# Tuning a minibinder against a GntR family regulator

The target is a GntR family transcriptional regulator from Eubacteriales, or possibly one domain of it. Its binding site combines an exposed β-strand edge with a neighbouring, partly hydrophobic patch between sheet and helix, flanked by arginines.

Target sequence: MNKTTENRLGGELRSHQAARRLLEELRRGRYADAAQLPSELELADVLGVSRTVVRDALSDLERDGYLERVRGIGTLVNRDVVRVENRMDQKLEFNRMIRSIGRVPHSDNLMVTRETAMPELAAKLGLDPEREHTLVFVRRRVLADETPVLYSTDILPLALFGGKRLDTIDFSRPIFEIVEQHCHVEVTETLTTLHAVQGVPGIRRQLGLRPEQALLQLDEICYSRTCKPVLCCQTCYTDFFDFAMVRKLI

Starting binder, 91 residues: SRVAALKMAIDFVQDPSQKRVLEVALIAVAKGRKPVPDDDDDEDLPDGEVNLRSEGPDGSIIVARFRRDGELRTLTITFDAADNILLDPHS

The two are predicted to dock like this:
């Protein structure tokens, strides 16, 4: 891999880096209480990048709802959006979600099983529903400090592991890392459907729910860069998280 | 504990044969009995019965043989040091 390829593999576009740095400045840094950002020229100096890189970064942040560029006024900051820690429309790994709100993540009760696929689940995974398929189910409880906050079930075809023995795989790792390392597939996006549910008794026991508590269940189909289904995930969240999303009117 | 892990597995596994095997393993572990190594007579195992044997350090691997639809099957139950559980069915 040459230097340009190395930047593509382990790096990101300069505008994406500038956007991330500027968001940090908006949250906890130089602009933490600002209702308005300074000029593109000043931002370029502060960030040590070209004006073109700043302009692209501002466009990214505007698209994500953090700011609005208003002709004749300047770049206005939506402080309420900047304060959102866990956006439903931006997927973070569970440990990062928990750390982002100042808590210590922990996972336990890991359970890995194999079961024959029901035809409808096979179809969701892009598998021929008329053939028998074995699926691997990876289940775990996730805690923030000492509080259970979610229950996770990840479902993937056994064939993705290429015949590797499951007992040689560290399933305590985040599922997308396992898939990339052992299945050589990068997940790039999910189709997520949300449900308000009570949860089955096993999940309720794992999460220590009171009888009146409900869960937010996310059912996800996870896709590769080539738009092929890779795995399905079901995550049941308690009300511990304050999820938000920016919904732009069109 | 391994008892807690087995109870949890019983809650989540959908396959009725695996559930039954896990219930037998739960009773054996809860009573403090290590599964007795079996000889080579598994082929006489009646439908509905489960033969358990332990392997690995401190019995961390339980190998269950059982018959489903006339076919002899294996479920391997593996515990790690944190009592996380891996279920691996074989035919």
């Amino acid at each position: 891999m040459n230097k340009t390829t190395e930047n593509r593999l382990g790096g990101e576009l300069r505008s994406h880096q500038a956007a991330r740095r500027l968001l940090e400045e908006l949250r906890r840094g130089r602009y933490a209480d600002a209702a308005q950002l300074p000029s593109e020229l000043e931002l370029a100096d502060v960030l040590g990048v070209s004006r073109t890189v700043v302009r692209d970064a501002l466009s990214d942040l505007e698209r994500d709802g953090y700011l609005e560029r208003v002709r004749g006024i300047g770049t206005l900051v939506n402080r309420d959006v900047v304060r959102v820690e866990n956006r439903m429309d931006q997927k973070l790994e569970f440990n990062r979600m928990i750390r982002s709100i100042g808590r210590v993540p922990h996972s336990d009760n890991l359970m890995v099983t194999r079961e024959t696929a029901m035809p409808e689940l096979a179809a969701k995974l892009g598998l021929d529903p008329e053939r028998e398929h074995t699926l691997v189910f990876v289940r775990r409880r996730v805690l923030a400090d000492e509080t259970p906050v979610l229950y996770s079930t990840d479902i993937l075809p056994l064939a993705l592991f290429g015949g590797k023995r499951l007992d040689t795989i560290d399933f305590s790792r985040p599922i997308f890392e396992i898939v990339e390392q052992h299945c050589h597939v990068e997940v790039t996006e999910t189709l997520t459907t949300l449900h308000a549910v009570q949860g089955v008794p096993g999940i309720r026991r794992q999460l220590g729910l009171r009888p009146e508590q409900a869960l937010l269940q996310l059912d996800e189909i996870c896709y590769s860069r080539t738009c092929k289904p890779v795995l399905c995930c079901q995550t049941c969240y308690t009300d511990f998280f304050d999820f938000a999303m920016v919904r732009k009117l069109i | 504990s391994r008892v807690a892990a087995l109870k949890m597995a019983i809650d989540f596994v959908q396959d009725p044969s695996q559930k039954r095997v896990l219930e037998v393993a739960l009773i054996a572990v809860a009573k403090g009995r290590k599964p007795v190594p079996d000889d080579d007579d598994d082929e006489d195992l009646p439908d509905g019965e489960v033969n358990l044997r332990s392997e690995g350090p401190d019995g961390s691997i339980i190998v269950a043989r059982f018959r489903r639809d006339g076919e002899l099957r294996t479920l391997t139950i593996t515990f790690d040091a944190a009592d996380n559980i891996l279920l691996d069915p074989h035919s």

Every structure and binding outcome here comes from prediction, not measurement.

At the start, binder residues 84–89 run along target residues L110–R114, while the binder's first helix presents M8, D11 and F12 to the adjoining patch. Throughout, residues numbered above 100 belong to the target and the rest to the binder. Each step is compared with the current lead, the best design so far.

## Step 1: M8→E and D88→F

The prediction for M8→E with D88→F is that binding is sharply down. In the current lead, M8 rests against target N109, M111 and Q206, and D88 forms a salt bridge with R114. The mutations put charge at a packing position and remove that ion pair. Either could hurt, but the variant cannot be placed reliably on the target, so its contacts are unknown. Both are dropped.

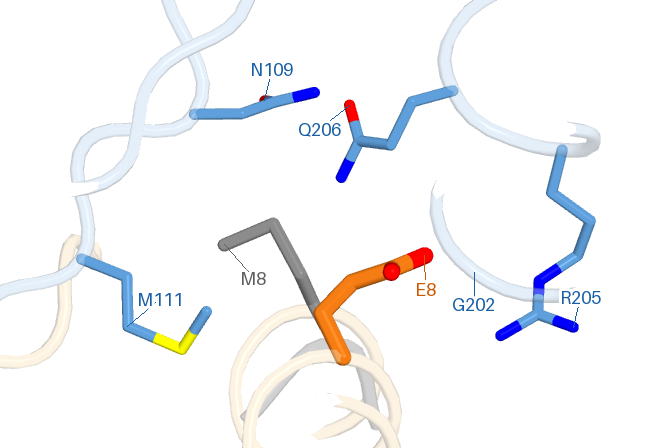
M8→E near target N109, M111, R205 and Q206, with the old side chain gray, the new one orange and target residues blue. Each close-up shows one of several predicted models, with close polar atoms joined by dashes; the description keeps to bonds found in a majority of the models.

## Step 2: M8→E and P89→K

With M8→E and P89→K, estimated affinity is close to that of the current lead. E8 trades methionine's packing for a salt bridge with target R205 and a hydrogen bond to Q206. K89 only grazes R114, losing proline's packing and backbone hydrogen bond. The gains and losses may cancel, and the starting design stays. Since E8 is tolerated here, D88→F becomes the likelier culprit in step 1.

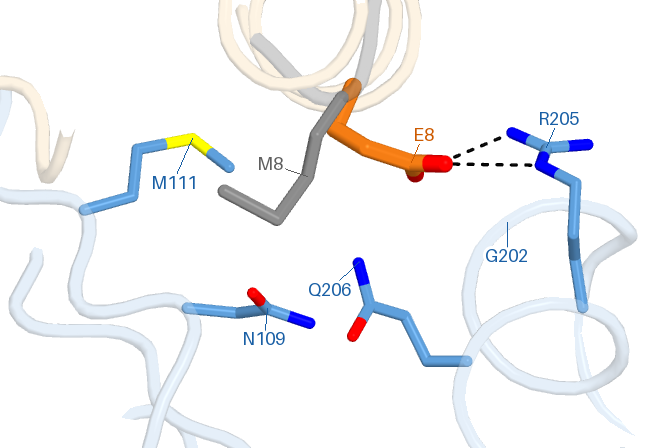
M8→E with target N109, M111, G202, R205 and Q206.

## Step 3: F12→D and V13→W

Introduced together, F12→D and V13→W are predicted to impair binding severely. F12 normally nestles among target M111, R139, Y151, G202, I203 and Q206, whereas loop residue V13 just brushes T113 and E115. No dependable complex emerges for the variant. Aspartate is plausibly a poor substitute for such a well-surrounded ring, though tryptophan's bulk may contribute. Neither is kept.

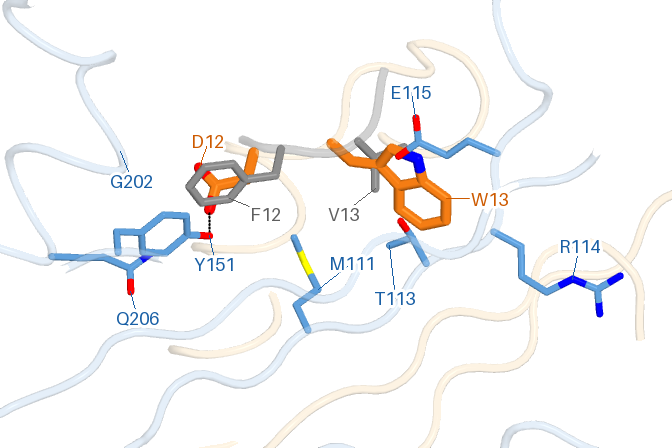
F12→D and V13→W with target M111, T113, E115 and Y151.

## Step 4: L87→V and P89→E

For L87→V with P89→E, the computed verdict is a large gain. V87 keeps leucine's backbone pairing with target V112 and its packing against T113, and adds backbone pairing with R114. E89 gives up proline's packing but retains the backbone hydrogen bond to R114. Elsewhere, V13 settles against T113, while D11 and F12 lose their packing with G202 and Q206, respectively.

Valine favors β-strands and proline tends to interrupt them, so a better-paired strand is a reasonable explanation. Both mutations enter the current lead.

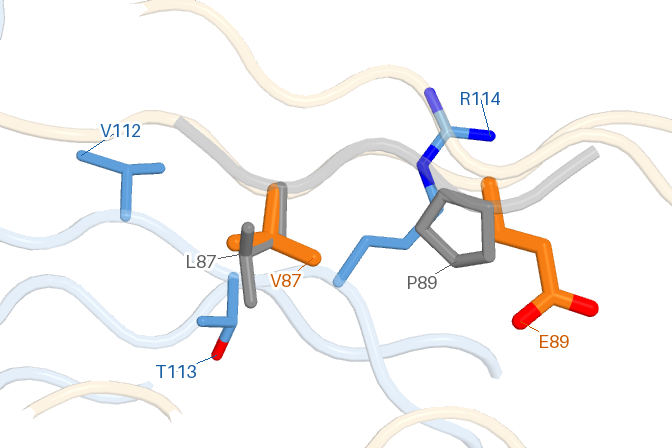
L87→V and P89→E with target V112, T113 and R114.

## Step 5: M8→Y and N84→H

The call for M8→Y with N84→H is that predicted binding is down. Y8 keeps methionine's contacts with target N109 and M111, reaches Y151 and Q206, and hydrogen-bonds to Y151 and the N109 backbone. H84 still touches L110 but lacks asparagine's hydrogen bond to its backbone. That loss may outweigh tyrosine's extra contacts, although the two effects are not separated. The lead stands.

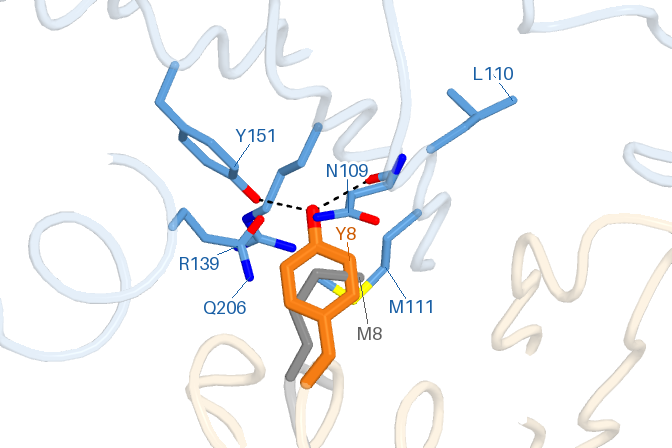
M8→Y with target N109, M111, Y151 and Q206.

## Step 6: D11→E and R33→E

The variant carrying D11→E and R33→E has a higher estimated affinity than the current lead. E11 preserves the salt bridge with target R205 and adds a hydrogen bond to the G202 backbone, plausibly thanks to its longer reach. Loop position 33 makes no lasting target contact either way, so the contacts cannot explain any part it plays. Both mutations carry forward.

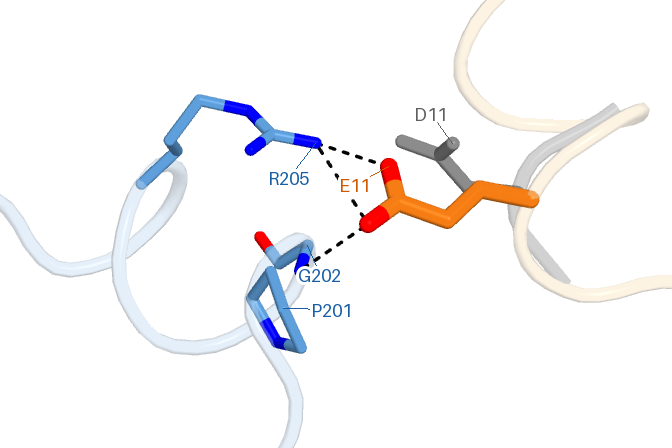
D11→E with target P201, G202 and R205.

## Step 7: F12→Q and V87→S

In this binder, F12→Q and V87→S are expected to impair binding. Q12 still contacts target M111, R139 and I203 and gains a backbone hydrogen bond to R139, but loses Y151 and G202. E11's salt bridge also disappears. S87 retains valine's contacts, so suspicion falls mainly on the missing aromatic ring, though serine is also a weaker strand former. Both are discarded.

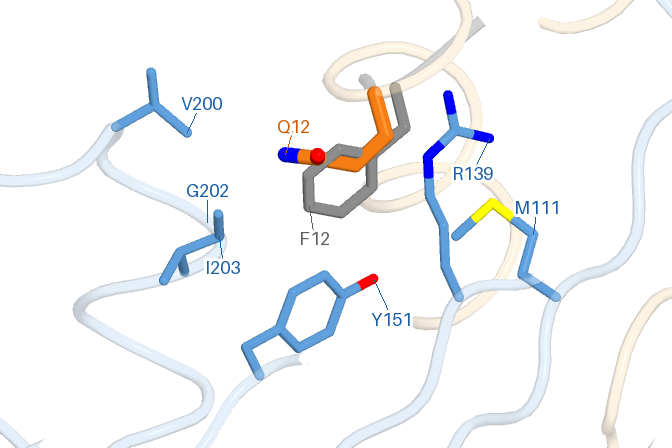
F12→Q with target M111, R139, Y151, G202 and I203.

## Step 8: I85→V and L86→K

For I85→V with L86→K, the predicted verdict is a large loss. V85 preserves backbone pairing with target L110 and V112 and packing against M111. K86 touches V112 but loses leucine's contacts with L166 and D167, suggesting that a charged chain suits this largely nonpolar spot poorly. The lead is unchanged.

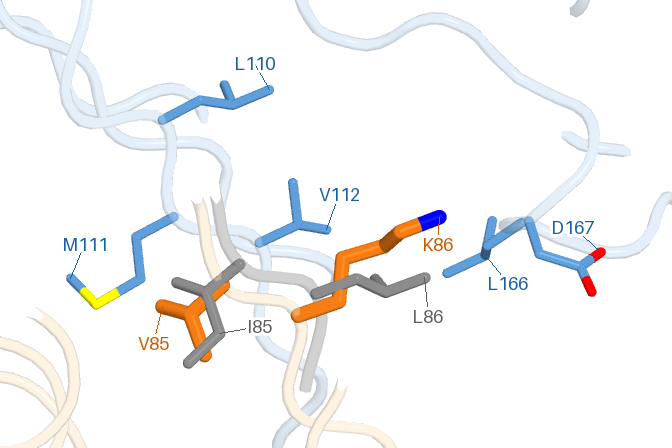
I85→V and L86→K with target L110, M111, V112, L166 and D167.

## Step 9: I85→R and L86→I

With I85→R and L86→I, modelled binding is far down. R85 still lies against target M111 and pairs with V112, but its backbone bond to L110 is gone. I86 keeps V112 and loses L166 and D167. Isoleucine is about as hydrophobic as leucine, so shape may matter at 86, although the frayed pairing could also explain the drop. Neither is retained.

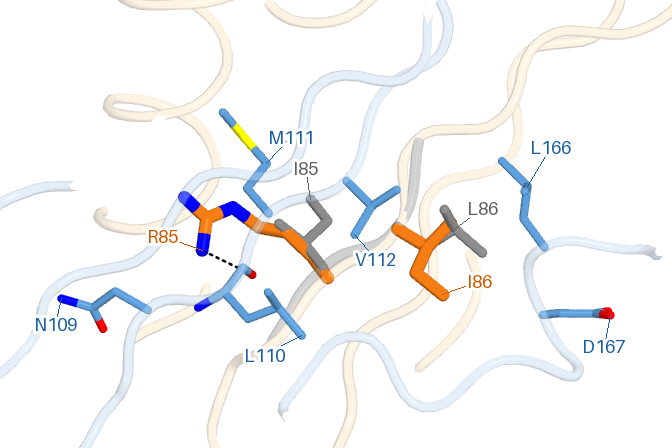
I85→R and L86→I with target L110, M111, V112, L166 and D167.

## Step 10: I85→V and L86→F

Affinity with I85→V and L86→F is estimated to be lower than that of the current lead, which stays. V85 again preserves its contacts, while F86 keeps only target V112, and E89 loses its backbone bond to R114. Step 8 shares V85, so phenylalanine appears less damaging than lysine, perhaps because it is nonpolar.

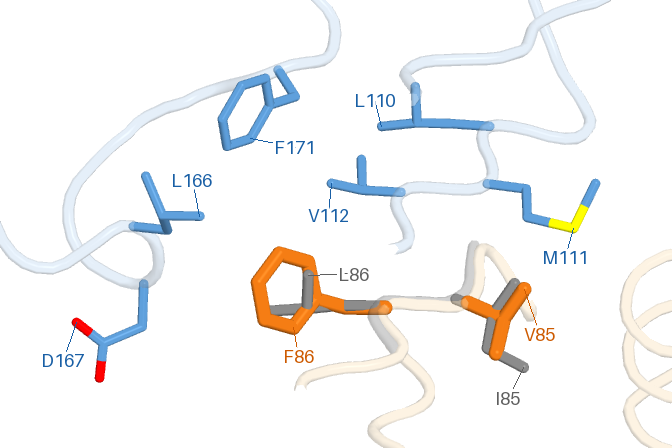
I85→V and L86→F with target M111, V112, L166, D167 and F171.

## Step 11: M8→L and V87→I

Together, M8→L and V87→I have essentially no effect on predicted binding. L8 keeps target M111 and Q206 and exchanges N109 for G202. I87, β-branched like valine, makes the same backbone bonds and T113 contact. Both positions seem to accept similar hydrophobic residues, but the lead is not replaced.

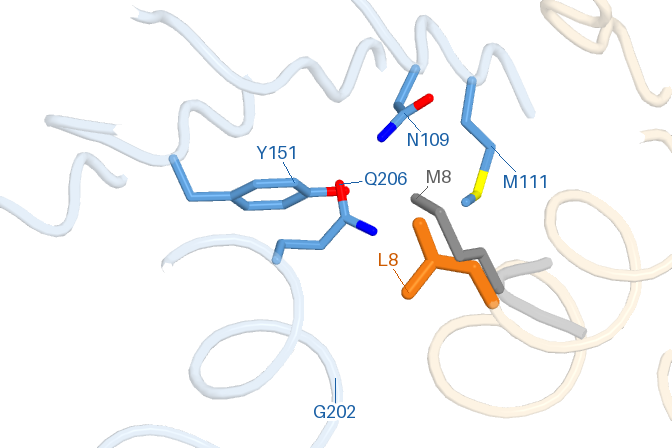
M8→L with target N109, M111, G202 and Q206.

## Step 12: L86→M and H90→R

The computed verdict on L86→M with H90→R is a loss. M86 retains all of leucine's partners and adds target F171. H90 has no stable target contact, whereas R90 brings positive charge near target R114 and R165. Backbone bonds from D15 to E115 and from E89 to R114 also vanish. Repulsion is a plausible cause, though methionine is not cleared, and both are dropped.

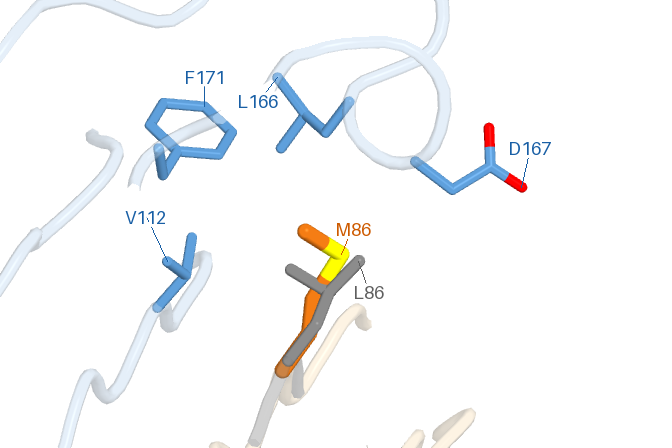
L86→M with target V112, L166, D167 and F171.

## Step 13: E11→Y and L86→W

For E11→Y with L86→W, predicted binding is steeply down. Y11 leans on target V200, giving up the R205 salt bridge and the G202 hydrogen bond. Bulky W86 keeps V112 but loses L166 and D167, and E89's bond to R114 goes too. Both helix and strand appear to suffer, so the lead holds.

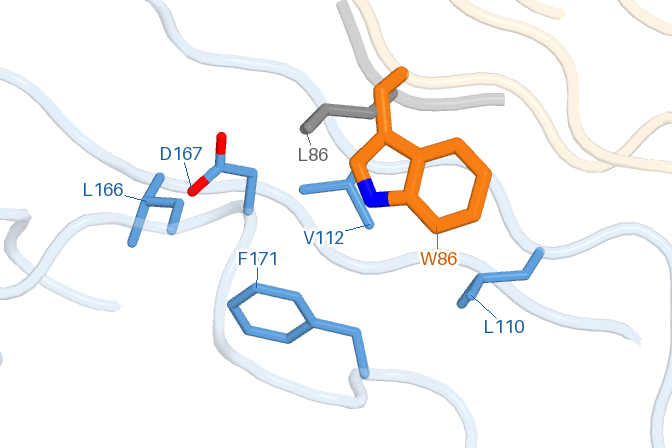
L86→W with target L110, V112, L166, D167 and F171.

## Step 14: M8→E and N84→E

With M8→E and N84→E, estimated affinity is far below that of the current lead. E8 again swaps packing for polar bonds to target R205 and Q206. E84 keeps asparagine's L110 contacts and adds a hydrogen bond to the N109 backbone. The contacts do not explain the drop. Step 2 points tentatively to N84→E, but it uses a different background. Neither mutation is kept.

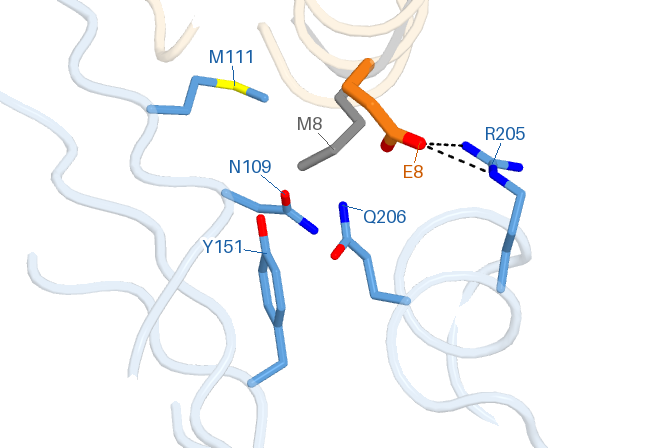
M8→E with target N109, M111, Y151, R205 and Q206.

## Step 15: L86→H and E89→D

Introducing L86→H and E89→D is predicted to impair binding greatly. H86 touches target V112 and F171 but loses L166 and D167. The shorter D89 hardly reaches R114 and loses the backbone hydrogen bond. Poorer packing and a looser strand end may both contribute, and the pair is rejected.

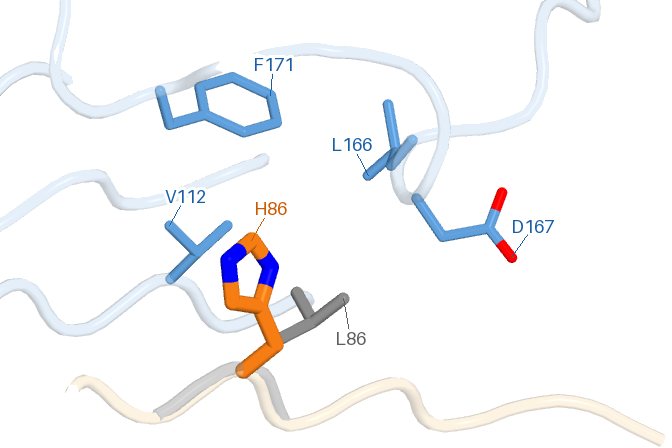
L86→H with target V112, L166, D167 and F171.

## What this target wants from a binder

The best design comes from step 6 and carries D11→E, R33→E, L87→V and P89→E. It is predicted to bind far better than the start, with a confidently modelled interface.

Final sequence: SRVAALKMAIEFVQDPSQKRVLEVALIAVAKGEKPVPDDDDDEDLPDGEVNLRSEGPDGSIIVARFRRDGELRTLTITFDAADNILVDEHS

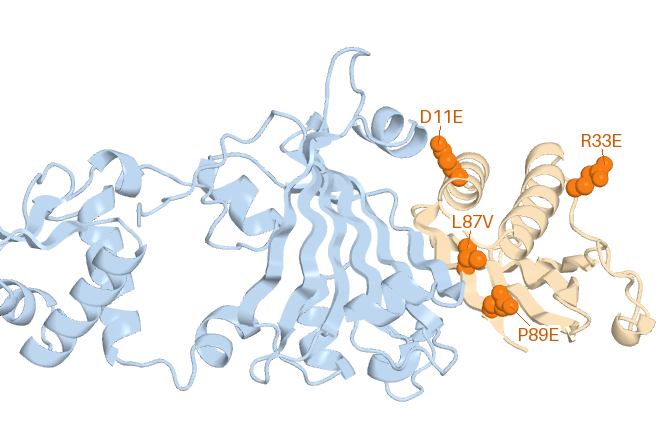
The final complex, with the target pale blue, the binder pale orange and side chains that differ from the start as orange spheres.

The predictions favor a binder strand paired along target L110–R114. That means asparagine at 84, hydrophobic β-branched residues at 85 and 87, and leucine at 86 to reach V112, L166 and D167. Beside target R114, they favor aspartate at 88 for the salt bridge and glutamate at 89.

On the binder helix, they favor methionine or leucine at 8, glutamate at 11 facing target R205, and phenylalanine at 12 against M111, Y151 and I203. Binder Q14, D15 and Q18 add hydrogen bonds to target E115 and R114, but are never varied.

Because the mutations come in pairs, these preferences are inferences. They argue against polar replacements for F12, rings or charge at 86, replacing N84, removing the acids at 11 or 88, and adding positive charge at 90. Extra contacts alone do not ensure better predicted binding.